# Fitting a nanobody to the helices of RsmD

A helical protein surface can pose an awkward chemical problem. Greasy side chains that are favorable to bury lie beside charged and polar ones that resist losing their water, and a binder has to accommodate both. The site here is such a mixture, on the 16S rRNA (guanine(966)-N(2))-methyltransferase RsmD from unclassified Betaproteobacteria.

The target sequence, which may be one domain of the protein: MVRIIAGRWKRKQLIVLDKKNLRPTPSKIRETLFNWLTLRLDLSSALVLDLFCGSGALGIEAASRGAKQVNFIDSDQKVVDQLNYFIEGLGNPKNIKTYCKEAIEWLKLNQNAKFDLVFLDPPFESSLITETLPILYNQVNYNGYIYVEYDKEMNSLFDSIGFEVVRVGKSGAVRYCLITKK

The starting binder, a 125-residue nanobody: QVQLQESGGGLVQAGGSLRLSCAASGRTILLLVVGWFRQAPGKEREFVAAIIAAGGTTKYVDSVKGRFTISRDNSKNTVYLEMNSLKPEDTAVYYCGARDLLFELLEKPSEAKYWGQGTQVTVSS

Backbone model:
Amino acid sequence: MVRIIAGRWKRKQLIVLDKKNLRPTPSKIRETLFNWLTLRLDLSSALVLDLFCGSGALGIEAASRGAKQVNFIDSDQKVVDQLNYFIEGLGNPKNIKTYCKEAIEWLKLNQNAKFDLVFLDPPFESSLITETLPILYNQVNYNGYIYVEYDKEMNSLFDSIGFEVVRVGKSGAVRYCLITKK
Amino acid sequence: QVQLQESGGGLVQAGGSLRLSCAASGRTILLLVVGWFRQAPGKEREFVAAIIAAGGTTKYVDSVKGRFTISRDNSKNTVYLEMNSLKPEDTAVYYCGARDLLFELLEKPSEAKYWGQGTQVTVSS
């Protein structure tokens, strides 16, 4: 179970499917992230992408706090179905859209879309950060941010693509950061 | 300024192998679509193979499928063309071309923004 921390859906609970490799971002990390964003991004005007959404904890928190639009992407139909069930319980807000699609395929189909905030939390031990981050360089707005969860050092990758690290944290084996275009 | 430098060409007997390298500088290949092209004397430059380095998507002209392999090493900022089972008709100057990252592969010379100097491959019978 994951609880929404703040906003219009504060205290509502997301159901987390009992699936291998599905790990929702802990509430402490989510709170830290949104504190980092407080003076950096006006969520009420922000277009948000949750590219490997899982339970939707990150994207739903952003939507609860007033994001202009949130797109949720996950390749697992059962994950998307569970998220849709939760969204239906919220009254099907028009600023939330979900897609069952591979991340790179979705980005190709939506290559003209630009975002102010991207959550990039693919499965650990995958190459998906390396595969998607160069594409996202072209689809994140100037002064926009990407939040990345990862388990190994990646500063040289971020730098080589053209991103700078704004904030960084670590909790156990999980590393997380907020990056922006240089 | 993106710069491309080919190497690895030479003279080889039919049935032999060569590996061409395209070293990029000025930008990470992760932000590029890279292709190999070739030009035989008196002919137009033609597509051989292409790669989107970030995702690893590749394409080959039919005449080289199964014999040539395009690959990359992101840490060396280099794209490779491994050429096996070479035939005399593979004789040409091979060029590395690139453009800024898009979802489409680089299949036409006119779409390339950056070019290397070329490297000669000669396959004798």

Residues are numbered sequentially along each chain, without an antibody numbering scheme. Every structure and outcome here comes from computer prediction, and none from a laboratory measurement.

In the starting model, the binder's CDR1 loop rests Leu30 on target Ile161, and Leu31 on Pro134 and Ile161. Ala54 in CDR2 also touches Pro134. From CDR3, Leu101 meets Pro134 and Ile135, while Phe103 lies against Leu107, Lys108, Gln111 and Ile135. This design is the first lead, and each variant is built on and compared with the lead of the moment.

## The CDR1 and CDR3 side chains

What does L31G do in CDR1? The predicted effect is negative. Leu31 covers target Pro134 and Ile161, whereas the glycine variant has no reliable docking position. Removing the side chain probably uncovers that nonpolar patch and loosens the loop.

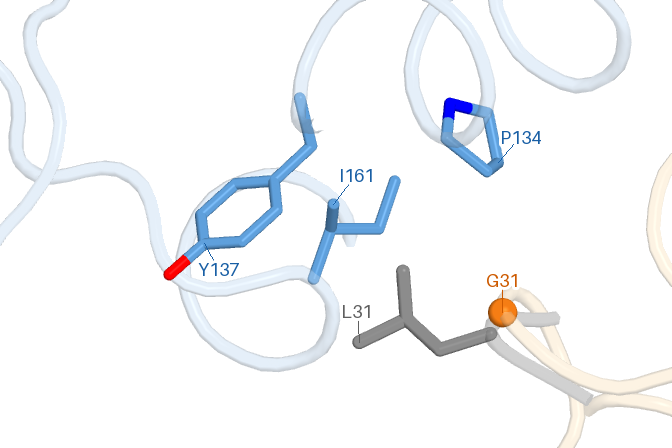
L31G overlaid on the lead's pose near Pro134, Tyr137 and Ile161, with the old side chain gray, the new one orange and target residues blue. Only one of the repeated predictions is pictured each time, with dashes for its possible hydrogen bonds; the discussion ignores those that don't recur across predictions.

How do L30F and F103L fare together? The pair is predicted to be deleterious. The model no longer settles on a complex, leaving nothing certain in place of Leu30's contact with target Ile161 or Phe103's with Leu107, Lys108, Gln111 and Ile135. Both mutations keep hydrophobicity but alter shape, and either could be responsible.

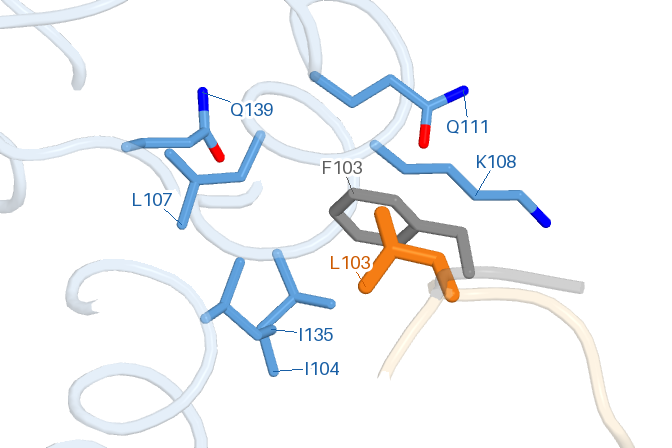
F103L beside target Ile104, Leu107, Lys108, Gln111, Ile135 and Gln139.

What about a charge in CDR3, with F103E? This is expected to hurt, and the binder's placement becomes uncertain. Glutamate could in principle pair with target Lys108, but it would also bring a carboxylate to Leu107 and Ile135, which seem better served by the phenyl ring.

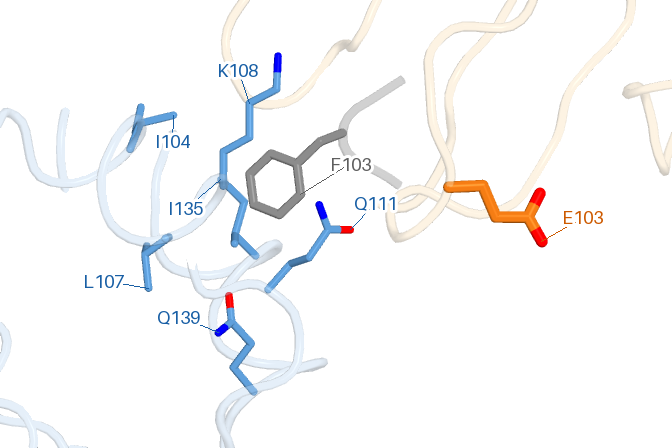
F103E overlaid on the lead's pose, near target Leu107, Lys108, Gln111 and Ile135.

Does the neighboring mutation L102T matter? It is predicted to be beneficial, and the variant becomes the current lead. Neither leucine nor threonine keeps a steady hold on the target here, so contacts do not explain the gain.

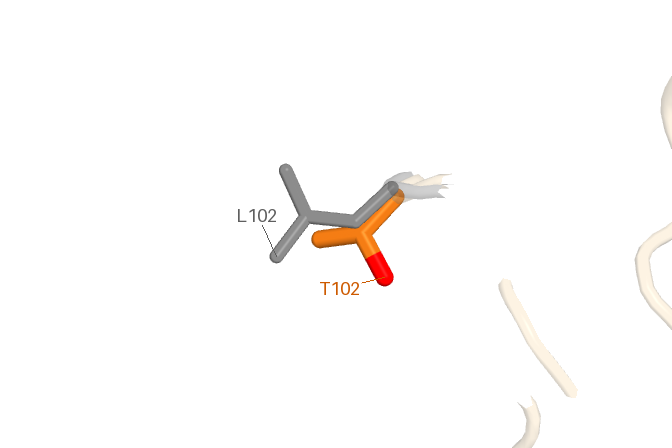
L102T, with no target residue close enough to be drawn.

## CDR1 and the Ile161 patch

What happens with L31F? The predicted effect is strongly negative. Leucine's fit against target Pro134 and Ile161 gives way to a complex that cannot be modelled with confidence. Since glycine also fares poorly, this position probably needs a side chain, but one less bulky than an aromatic ring.

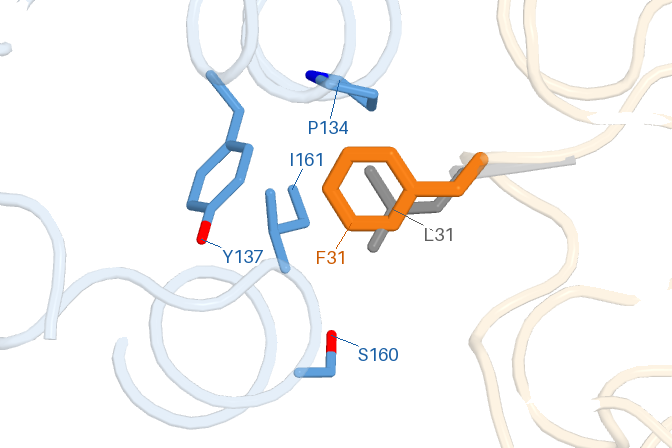
L31F near target Pro134, Tyr137, Ser160 and Ile161.

And the combination of T28I and L31T? It is expected to help, and both mutations join Thr102 in the current lead. Ile28 touches target Ser160, as threonine does before the swap, while Thr31 keeps Ile161 but lets go of Pro134. Elsewhere, target Glu131 gains a hydrogen bond with the backbone of binder Gly55 and a salt bridge with framework Arg72. The binder may be seating itself a little differently, though neither mutation can claim the credit alone.

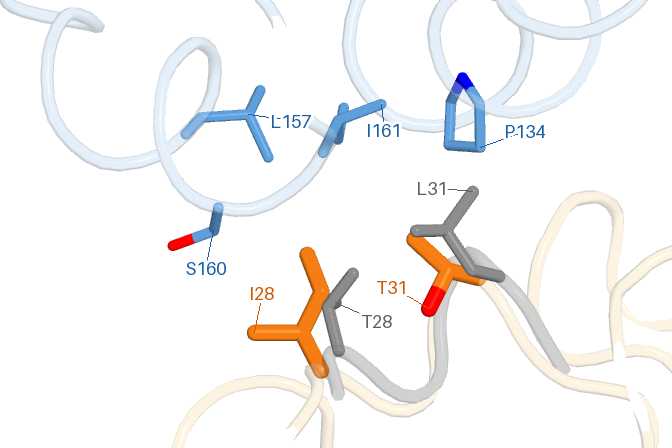
T28I and L31T with target Pro134, Leu157, Ser160 and Ile161.

How does I28V compare? It is predicted to be highly deleterious. Ile28 leans on target Ser160, but with valine no dependable pose emerges. The extra carbon may provide useful reach, although that contact hardly explains so large a drop.

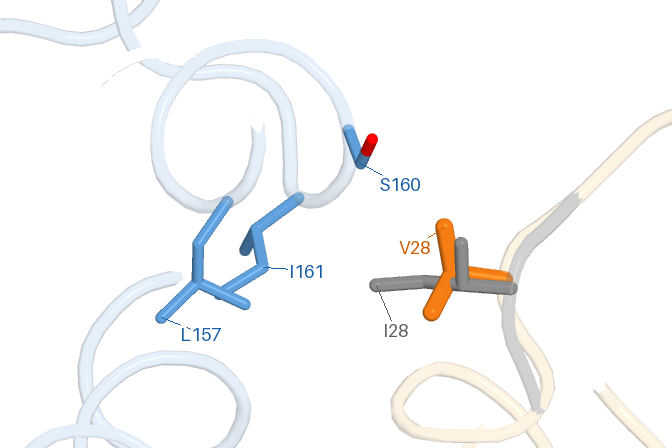
I28V overlaid on the lead's pose near target Leu157, Ser160 and Ile161.

## The surface around Pro134 and Ile135

What comes of two tryptophans, L30W and F103W? They are expected to hurt badly. In the current lead, Leu30 sits on target Thr130 and Pro134, and Phe103 retains its original partners. The variant has no trustworthy binding position. Crowding by an indole ring is plausible at either spot, but the two cannot be separated.

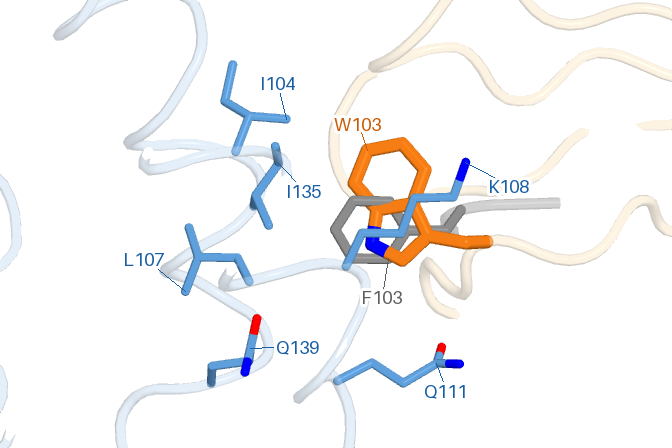
F103W among target Ile104, Leu107, Lys108, Gln111, Ile135 and Gln139.

Where does G55N with L101F leave the design? The predicted effect is large and negative. In the current lead, Gly55 hydrogen bonds to target Glu131, and Leu101 covers Pro134 and Ile135 while its backbone bonds to Asn138. With both changed, the docking is unresolved. The ring may fit poorly, the asparagine may unsettle CDR2, or both.

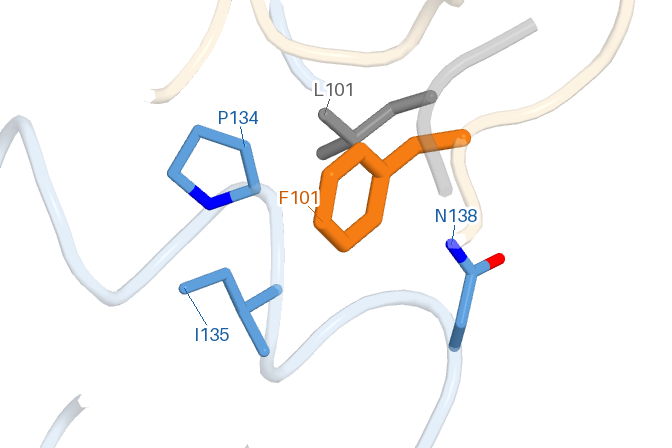
L101F beside target Pro134, Ile135 and Asn138.

## CDR2 and the Glu131 region

What do L30I and A53Q bring? Together they are predicted to be deleterious. Ile30 keeps target Thr130 and Pro134 and adds Ile161. Where Ala53 only grazes Glu131, Gln53 hydrogen bonds to the target backbone at Thr130 and Glu131. However, binder Gly55 and Arg72 both lose their bonds to Glu131. The new contacts apparently do not make up for what the pair disturbs.

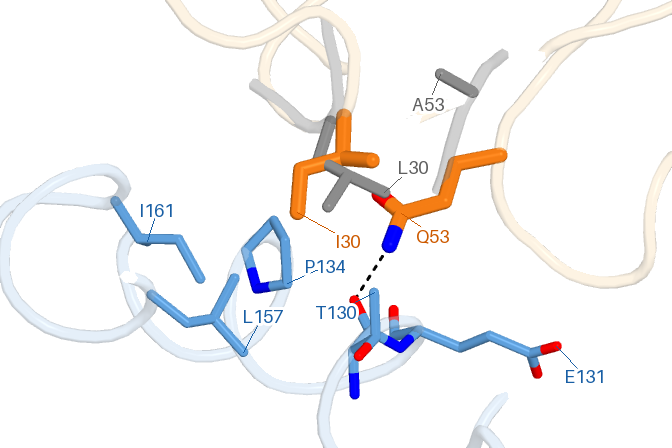
L30I and A53Q with target Thr130, Glu131, Pro134, Leu157 and Ile161.

How does the interface respond to G55I? The predicted effect is strongly positive, making this variant the current lead. Glycine's backbone hydrogen bond to target Glu131 is replaced by isoleucine's side-chain contact with Ile104 and Glu131, and the Arg72 salt bridge disappears. Burying nonpolar surface seems to be worth more here than those polar links, which must compete with water.

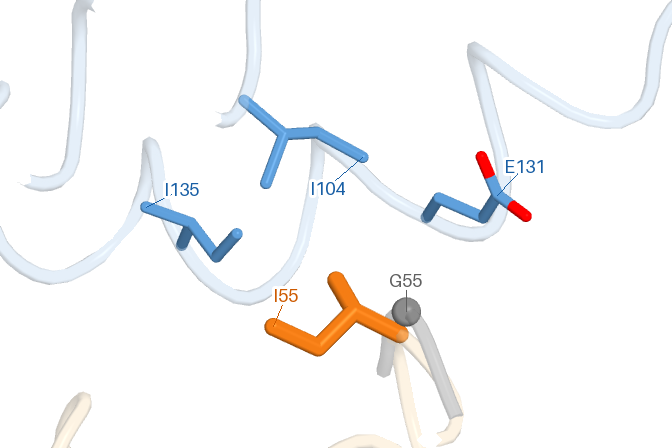
G55I next to target Ile104, Glu131 and Ile135.

What about A54I, one position earlier? This mutation is expected to hurt severely. Alanine's methyl group rests on target Pro134, and with isoleucine the model cannot place the binder reliably. The backbone probably runs too close to the helix to admit a branched side chain.

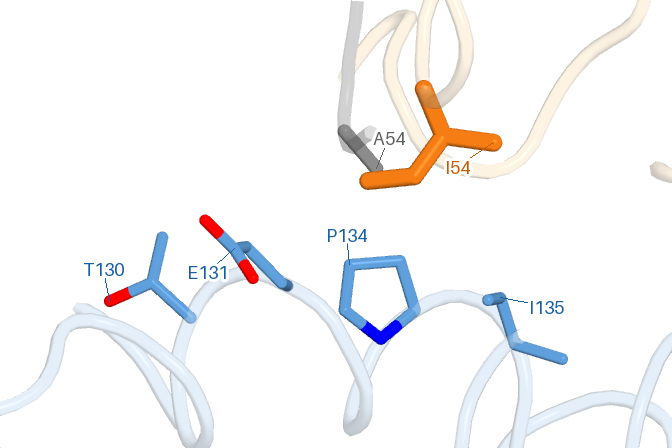
A54I near target Thr130, Glu131, Pro134 and Ile135.

## CDR3 and CDR2 around Ile135

What is the effect of L101S? It is predicted to be very deleterious. Serine preserves the backbone hydrogen bond to target Asn138 but gives up leucine's contact with Pro134 and Ile135. That suggests the hydrophobic side chain supplies much of this position's value.

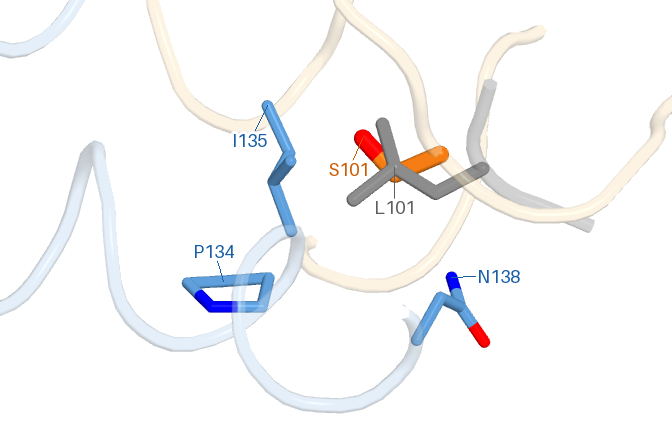
L101S with target Pro134, Ile135 and Asn138.

What does an added hydroxyl do in F103Y? The predicted effect is sharply negative. Tyrosine keeps phenylalanine's contacts with target Leu107, Lys108, Gln111 and Ile135, and adds hydrogen bonds to Gln139 and the backbone of Leu107. The contacts alone do not account for the loss. Stripping water from the hydroxyl, or straining to fit it, may cost more than the bonds return.

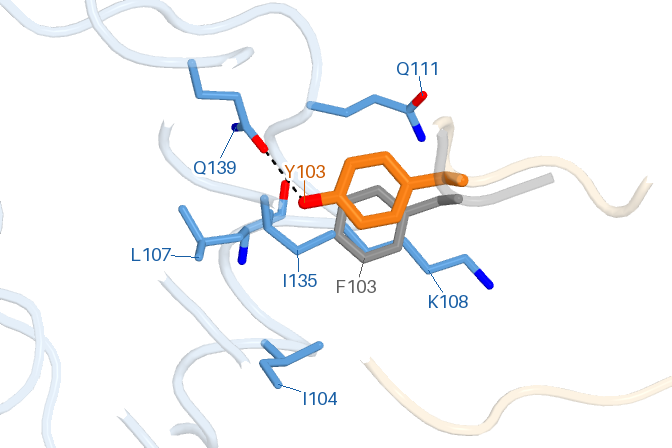
F103Y among target Ile104, Leu107, Lys108, Gln111, Ile135 and Gln139.

How does I55F fare? It is expected to hurt considerably. The ring still reaches target Ile104 but trades Glu131 for Ile135. Meanwhile, binder Ala54 loses Pro134 and Leu101 loses its backbone bond to Asn138. Isoleucine seems to fill the available space, whereas phenylalanine may pry neighboring contacts apart.

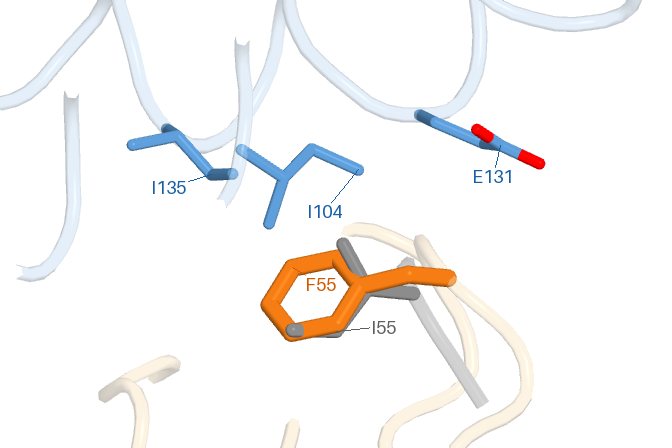
I55F beside target Ile104, Glu131 and Ile135.

## What this target wants

The best design carries T28I, L31T, G55I and L102T. It is predicted to be far better than the start, and its interface is modelled with confidence.

Its sequence: QVQLQESGGGLVQAGGSLRLSCAASGRIILTLVVGWFRQAPGKEREFVAAIIAAIGTTKYVDSVKGRFTISRDNSKNTVYLEMNSLKPEDTAVYYCGARDLTFELLEKPSEAKYWGQGTQVTVSS

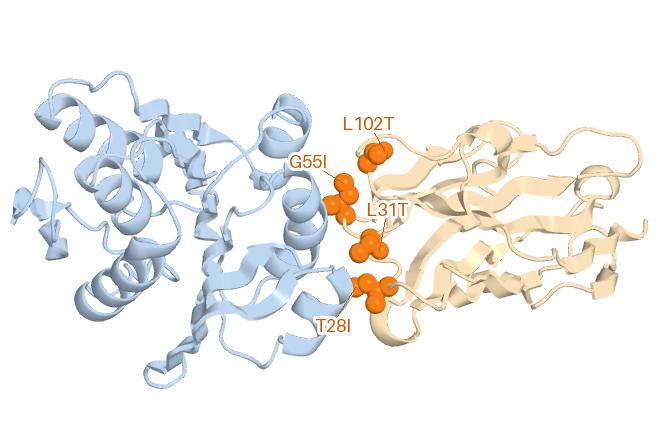
The final complex, with the target pale blue, the binder pale orange and side chains that differ from the start as orange spheres.

The predictions favor a mostly nonpolar binding face with closely matched side-chain sizes. In CDR3, that means phenylalanine at 103 against target Leu107, Lys108, Gln111 and Ile135, and leucine at 101 over Pro134 and Ile135, with its backbone bonded to Asn138. Threonine is preferred to leucine at 102, despite making no steady contact.

In CDR2, they favor a small alanine at 54 on target Pro134, beside an isoleucine at 55 that reaches Ile104 and Glu131. In CDR1, they favor Ile28 on target Ser160 and Thr31 on Ile161, which were introduced as a pair. Leu30 remains on Thr130, though it was never changed alone.

The models argue against aromatic bulk at 31 or 55, isoleucine at 54, and trimming to valine at 28, glycine at 31 or serine at 101. They also disfavor a charge or a hydroxyl at 103. On this surface, extra hydrogen bonds do not guarantee better predicted binding, and snug nonpolar contact appears to be the safer guide.